Mutating a minibinder against a Clostridiaceae lipocalin

The surface covered by the binder combined strands of the target with neighbouring loops, and it presented exposed aromatic rings, a hydrophobic pocket and several basic side chains. The target was a lipocalin/cytosolic fatty-acid binding domain-containing protein from Clostridiaceae, possibly one domain of a longer chain. All structures and outcomes here were computed, with effects on binding inferred from modelled complexes rather than measured.

Target: MGRYTTDNGNIKLICNLDLDKYLGKWYEIGKFSARGQNGLDNVTATYTLKDNGKIKVYNEGFKEGKKRSITGSAGLRNKNCKGGLFVRFFWPFKSEYNVIKLAKDYRYAVVTGDDKSKLWILSRAPKMADKDYNEIINFLDSKGFKTGEILTTKQNWS

Starting binder: QRRAKLSESEKEVLKAKFREAKALLAAGSDDDDDIQARINKALSRVNSKKLQKFMSEKMFEFLDPDFFDALEEALDE

A model of the two together, with the target as the first chain:
């Protein structure tokens, strides 16, 4: 039990995720607050395939005009469920990266950790259509996320 | 090979490295990759449940002075 779920079995993962379609650049639309991660604008994550079959993770954001970035690595937690990953920024530490909602055309993704106190809302575009955002919020409400605590990320590329 | 739990002197050495990294980031160092590599080396053999818990919450991360403040706080918890 729980191999293809997160939050102690309460939330199903997107196991039929196509990793090739998931690679590339994602814009952060919203997140839950976490220690040491506040105050960044124009946050993006870029996922590329490495020669060793792992995924290179490159996160970038801007704080008071200064670029902040980090490089990490990701791999499957279970080869039979592509929406369940481990992400590492510093060895030997790792965290769960669990895709729990994904648009059919991959225009947005919703990610949580090992429980629903962690949340990341990602989009292929820096601005998300209201309809998509409302669908995501309704989904998160139905799963017991504290949606009133979502911080929206400034994306001002234009 | 299991590592011994961090001593108080080992914690102070780690905190000094976190403070150095924070200062370099605040000064606008162009050596972000070097900063990350040095911190990774310092953390690679750490045996701390508190750091493991803190890091397990980081499905995304950035090299930022606030991150190093949070690391220091996590060591003291």
């Amino acid at each position: 039990m729980g191999r293809y779920t997160t939050d102690n079995g309460n939330i199903k993962l997107i196991c039929n995720l196509d990793l090739d379609k998931y690679l590339g650049k994602w814009y952060e639309i919203g997140k839950f607050s976490a220690r040491g991660q506040n105050g960044l604008d124009n946050v993006t994550a870029t996922y590329t395939l490495k020669d060793n079959g792992k995924i290179k993770v490159y996160n970038e954001g801007f704080k008071e005009g200064k670029k902040r970035s980090i490089t990490g690595s990701a791999g499957l937690r279970n080869k039979n469920c592509k929406g369940g990953l481990f992400v590492r920024f510093f060895w030997p530490f790792k965290s769960e990266y669990n895709v729990i909602k994904l648009a059919k055309d991959y225009r947005y993704a919703v990610v949580t950790g090992d429980d629903k106190s962690k949340l990341w809302i990602l989009s292929r575009a820096p601005k998300m259509a209201d309809k998509d955002y409302n669908e995501i919020i309704n989904f998160l409400d139905s799963k017991g996320f504290k949606t009133g605590e979502i911080l929206t990320t400034k994306q001002n590329w234009s | 090979q299991r590592r011994a739990k961090l001593s108080e002197s080992e914690k102070e050495v780690l905190k000094a490295k976190f403070r150095e990294a924070k200062a370099l980031l605040a000064a606008g160092s162009d050596d972000d990759d070097d900063i990350q590599a040095r911190i990774n080396k310092a953390l690679s053999r750490v045996n701390s449940k508190k750091l493991q818990k803190f890091m397990s919450e980081k499905m995304f991360e950035f090299l930022d002075p606030d991150f190093f403040d949070a690391l220091e706080e996590a060591l003291d918890e």

In this 77-residue binder, helices 2 and 3 lay against the target's F90 and F93, and the following loop ran past the target's Q37, N59 and W120 into helix 4. Each candidate mutated the binder and was compared with the running best, initially the starting design.

1. M55T with D64K had a large negative predicted effect. The binder's M55, in helix 3, had rested on the target's F90 and F93, while its loop residue D64 had formed salt bridges with the target's K63 and R68. No reliable pose emerged, so the new contacts were unknown. Lost hydrophobic bulk and charge repulsion were both plausible causes.

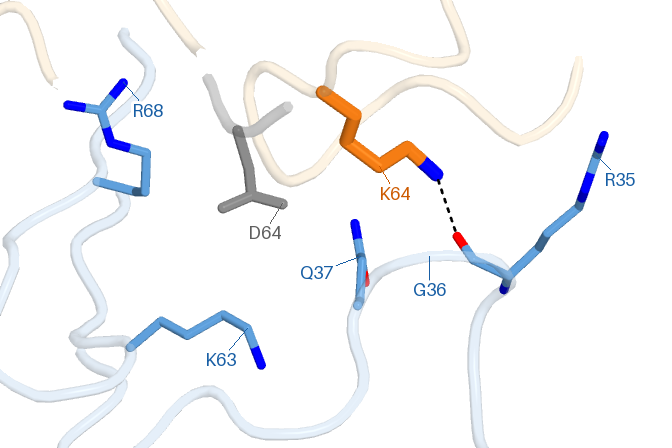
D64K near the target's K63 and R68, with the old side chain gray, the new one orange and target residues blue. These views use one predicted model apiece and draw its polar contacts as dashes; the text goes by what most predictions agree on, which may be fewer bonds.

2. With S44E and E61D, predicted affinity was lower. Binder position 44, in helix 2, only grazed the target either way. In the binder's loop, the shorter D61 kept a hydrogen bond to the target's Q37 but lost the packing on I70 and F89 and a backbone hydrogen bond to N59. It may have retained the cost of burying a charge with less contact in return.

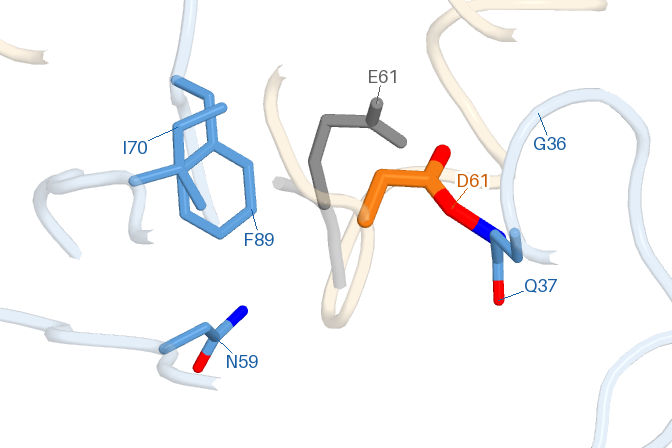
E61D with the target's Q37, N59, I70 and F89.

3. L43M, F54Y and L63I together lowered predicted affinity. The binder's M43, in helix 2, still met the target's F93 but no longer F90, and its Y54, in helix 3, drew away from the target's R35. Binder loop residue 63 lost both its backbone pairing with the target's S69 and its packing on I70. Each substitution was chemically conservative, yet each gave up contact.

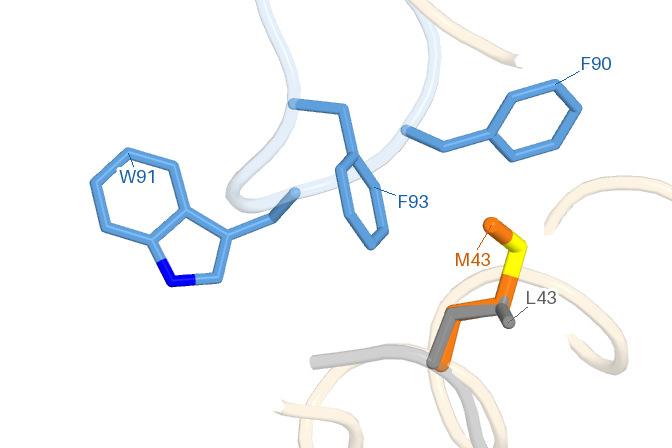
L43M with the target's F90, W91 and F93.

4. The predicted effect of Q36H, F60V and F67I was negative. The binder's H36, in helix 2, lacked glutamine's hydrogen bond to the target's T71 backbone. Binder F60 had reached the target's K31, Q37 and W120, whereas V60 lay on F90, and binder residue 67 moved from the target's F90 to G36. The smaller side chains apparently allowed the loop and helix 4 to settle differently.

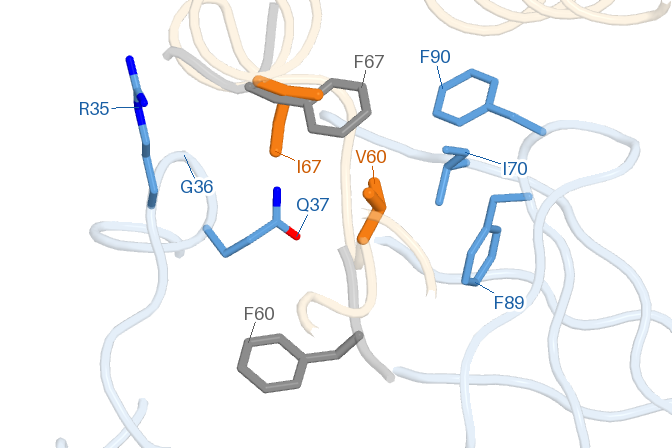
F60V and F67I near the target's G36, Q37 and F90, with the old binder laid onto the new pose.

5. E61S with D64T raised predicted affinity, and this candidate became the running best. Both new binder loop residues touched the target only lightly, giving up the hydrogen bonds of E61 and the salt bridges of D64. Meanwhile the target's R68 gained a salt bridge with binder D32 and a hydrogen bond with the backbone of binder S29. Small neutral residues may have let the binder seat better, though neither mutation was tested alone.

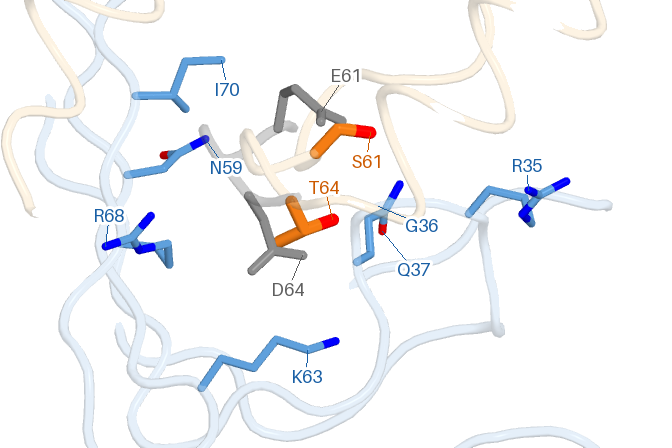
E61S and D64T with the target's Q37, N59, K63 and R68.

6. Predicted affinity was much lower with F62R and F67L. The binder's F62 had packed against a broad target patch including L40, V43, N59, E60 and S69. Arginine kept only L40 and N59 from that patch and hydrogen-bonded to the target's T44 backbone. Since binder L67 still met the target's F90, a charge in a partly hydrophobic site seemed the likelier problem.

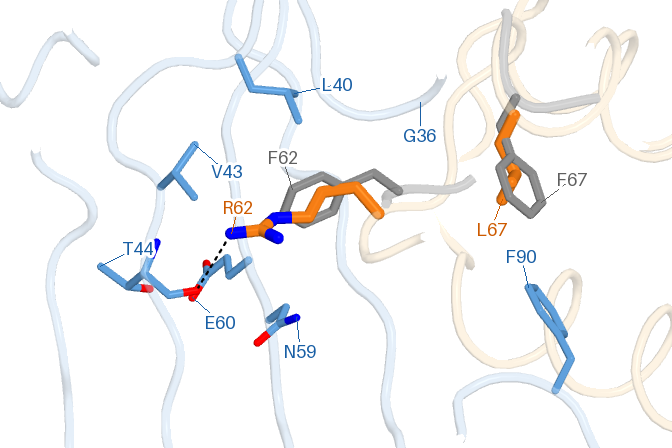
F62R and F67L with the target's L40, V43, T44, N59 and F90.

7. D32W, I39V and F67W had a negative predicted effect. In the binder's helix 2, tryptophan lay along the target's K67, R68 and S69, replacing aspartate's salt bridge to R68 and hydrogen bond to the S69 backbone. Binder V39 and W67 both stayed on the target's F90. The polar losses were the clearest change, but a poorer fit around that ring could also have contributed.

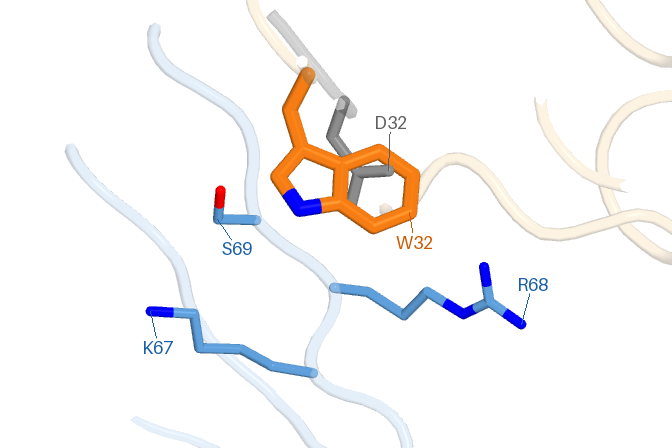
D32W with the target's K67, R68 and S69.

8. For L25Q with F60M, predicted affinity was lower. The binder's Q25, in helix 1, gained packing on the target's R68. Binder M60 kept the target's A45, N59 and W120 and exchanged Y97 for E28, while binder L63 came off the target's I70. A flexible methionine may have filled this aromatic-lined pocket less well than a rigid ring.

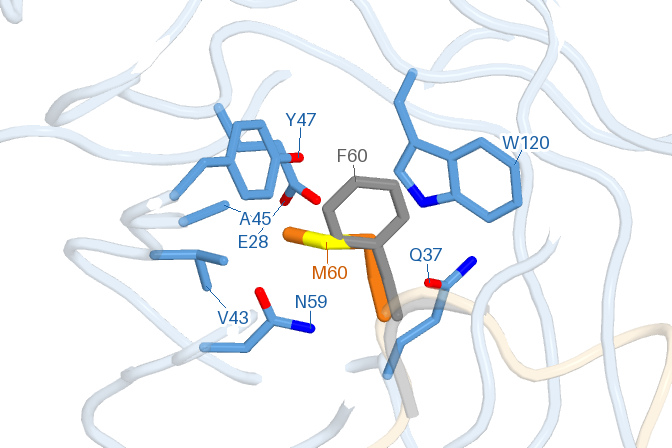
F60M with the target's E28, A45, N59 and W120.

9. Combining L43K and F67Y gave a strongly negative predicted effect. The binder's K43 left the target's F90 and F93, and nearby binder Q36 and N40 lost hydrogen bonds to the target's F89 and W91 backbone, respectively. Binder Y67 kept the target's F90 and added I70. This suggested that the lysine had disrupted the hydrophobic face of helix 2.

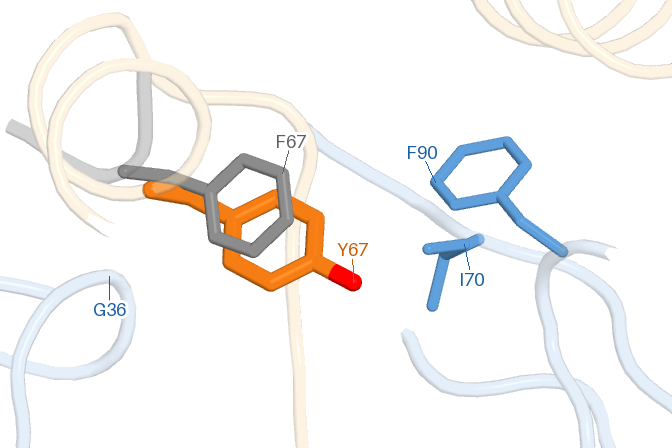
F67Y with the target's G36, I70 and F90.

10. D32Q and S61Y reduced predicted affinity. The binder's Q32 hydrogen-bonded to the backbone of the target's K67 and S69 but, being neutral, could not form the salt bridge to R68. Binder Y61 packed on the target's I70 and F89, as the original glutamate had. Extra contact from this position evidently did not guarantee a better prediction.

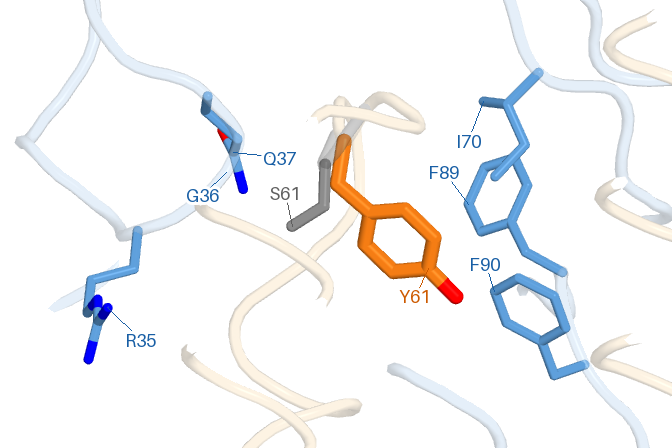
S61Y with the target's Q37, I70, F89 and F90.

11. D32F, M55F and K58N left predicted affinity about unchanged, and the running best stood. The binder's F55 preserved methionine's contacts with the target's F90, F93 and S95, and loop residue 58 remained peripheral. Binder F32 lay on the target's K67 and R68 without a salt bridge. That bridge was therefore either dispensable here or offset by another change.

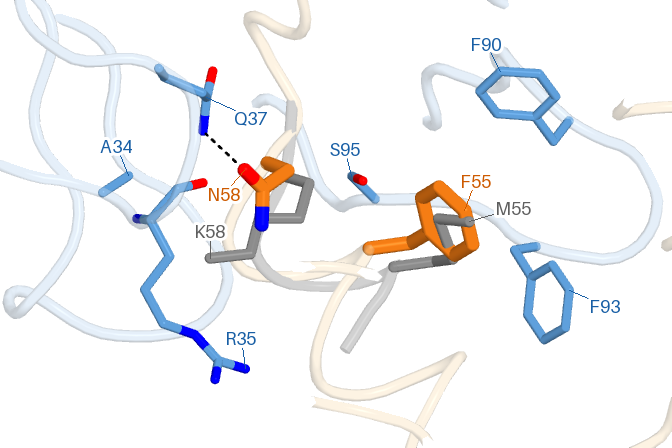
M55F and K58N with the target's R35, F90, F93 and S95.

12. M59F with F67P sharply lowered predicted affinity. The binder's M59 had packed on the target's Y97 and W120, and its F67 on the target's F90, but the candidate could not be placed with confidence. A rigid ring might have crowded the loop site, and proline, which lacks a backbone NH, might have distorted helix 4.

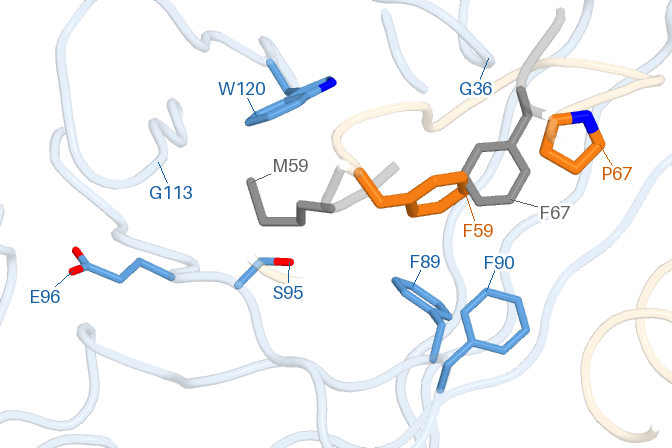
M59F and F67P near the target's F90, S95 and W120, with the variant laid onto the earlier design's pose.

13. The predicted effect was negative for D32E with Q52F. The binder's E32 hydrogen-bonded to the target's S69 but missed R68, so keeping the charge did not keep the salt bridge. In helix 3, binder F52 packed on the target's P92 and F93 but could not replace glutamine's hydrogen bond to the K94 backbone. Either loss might have mattered.

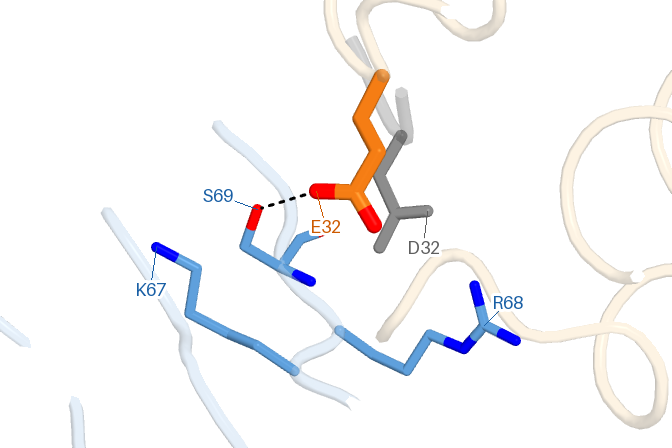
D32E with the target's K67, R68 and S69.

14. L51F, S56Y and F62P produced far lower predicted affinity. In helix 3, the binder's F51 stayed on the target's F93, and Y56 gained contacts with the target's K94, S95 and D114. Binder P62, however, lost the backbone hydrogen bond to the target's G36 and the packing on V43 and N59. Proline's constrained backbone probably suited this loop poorly, although the bulkier helix residues may have shared the blame.

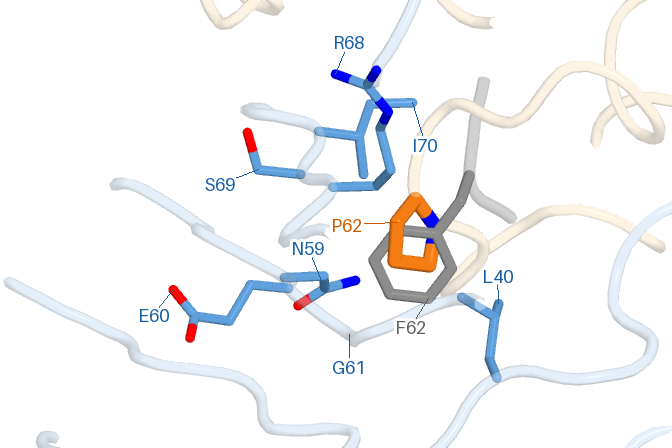
F62P with the target's L40, N59, E60, R68 and S69.

15. With K58N, M59A and F62L, predicted affinity was higher, making this candidate the running best. The binder's N58 remained peripheral, and its A59 kept the target's W120 while releasing Y97. Binder L62 retained much of phenylalanine's patch, including the target's L40 and V43, and its backbone hydrogen-bonded to Q37. Binder F60 gained packing on the target's E28 and V43, suggesting that smaller neighbours let its ring settle better. No single mutation could be credited.

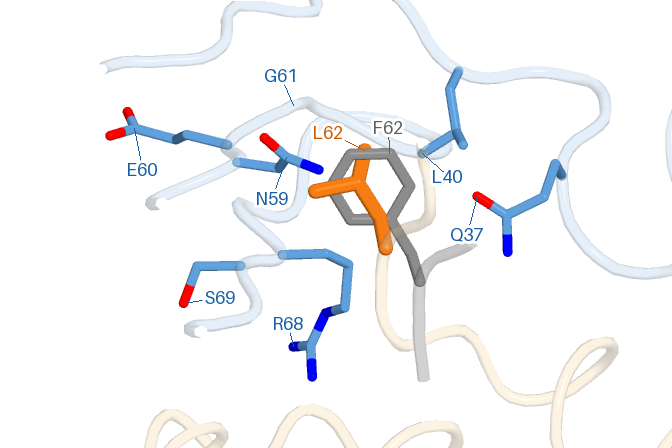
F62L with the target's Q37, L40, N59, E60 and S69.

16. D33E, D34E and F67M had a roughly neutral predicted effect and were not carried forward. The binder's positions 33 and 34, in helix 2, had little or no target contact before or after. Binder M67 packed on the target's F90 as phenylalanine had, suggesting that this position did not require a ring.

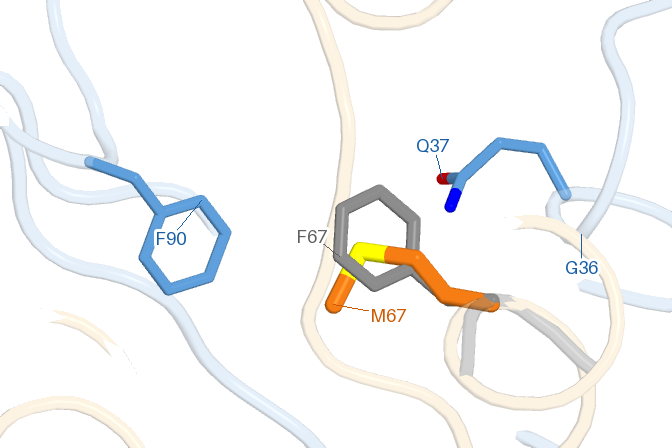
F67M with the target's G36, Q37 and F90.

The overall best was candidate 15, carrying K58N, M59A, E61S, F62L and D64T. Its modelled interface was confident, and its predicted affinity was far higher than that of the starting design.

Final binder: QRRAKLSESEKEVLKAKFREAKALLAAGSDDDDDIQARINKALSRVNSKKLQKFMSENAFSLLTPDFFDALEEALDE

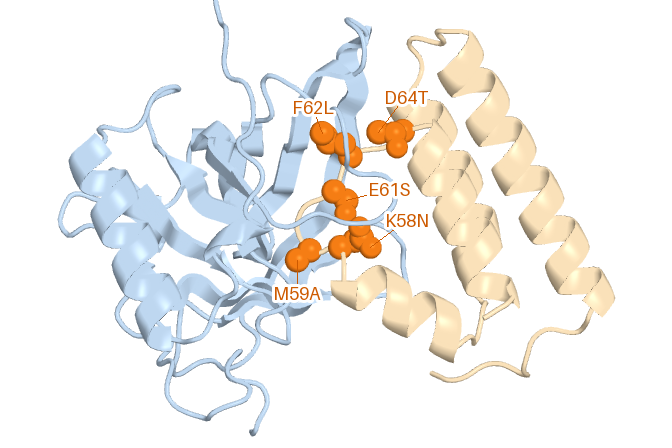
The final complex, with the target pale blue, the binder pale orange and side chains that differ from the start as orange spheres.

The predictions favored a hydrophobic face over the target's F90 and F93, supplied by binder I39, L43, L51, M55 and F67, with phenylalanine apparently tolerated at 55 and methionine at 67. Around it, the amides of binder Q36, N40 and Q52 hydrogen-bonded to the target's backbone. In the binder's loop, the favored pattern was F60 against the target's W120, leucine at 62 against the target's L40 and V43, and small neutral residues at 59, 61 and 64. At the edges, binder D30, D32 and D66 paired with the target's K66, R68 and K63, respectively, and binder E73 and E77 with the target's R35.

Because mutations always came in groups, the cautions were inferences too. The predictions argued against positive charge at binder positions 43, 62 and 64, proline at 62 or 67, a bulky ring at 59 or 61, a small polar residue at 55, and loss of the ring at 60.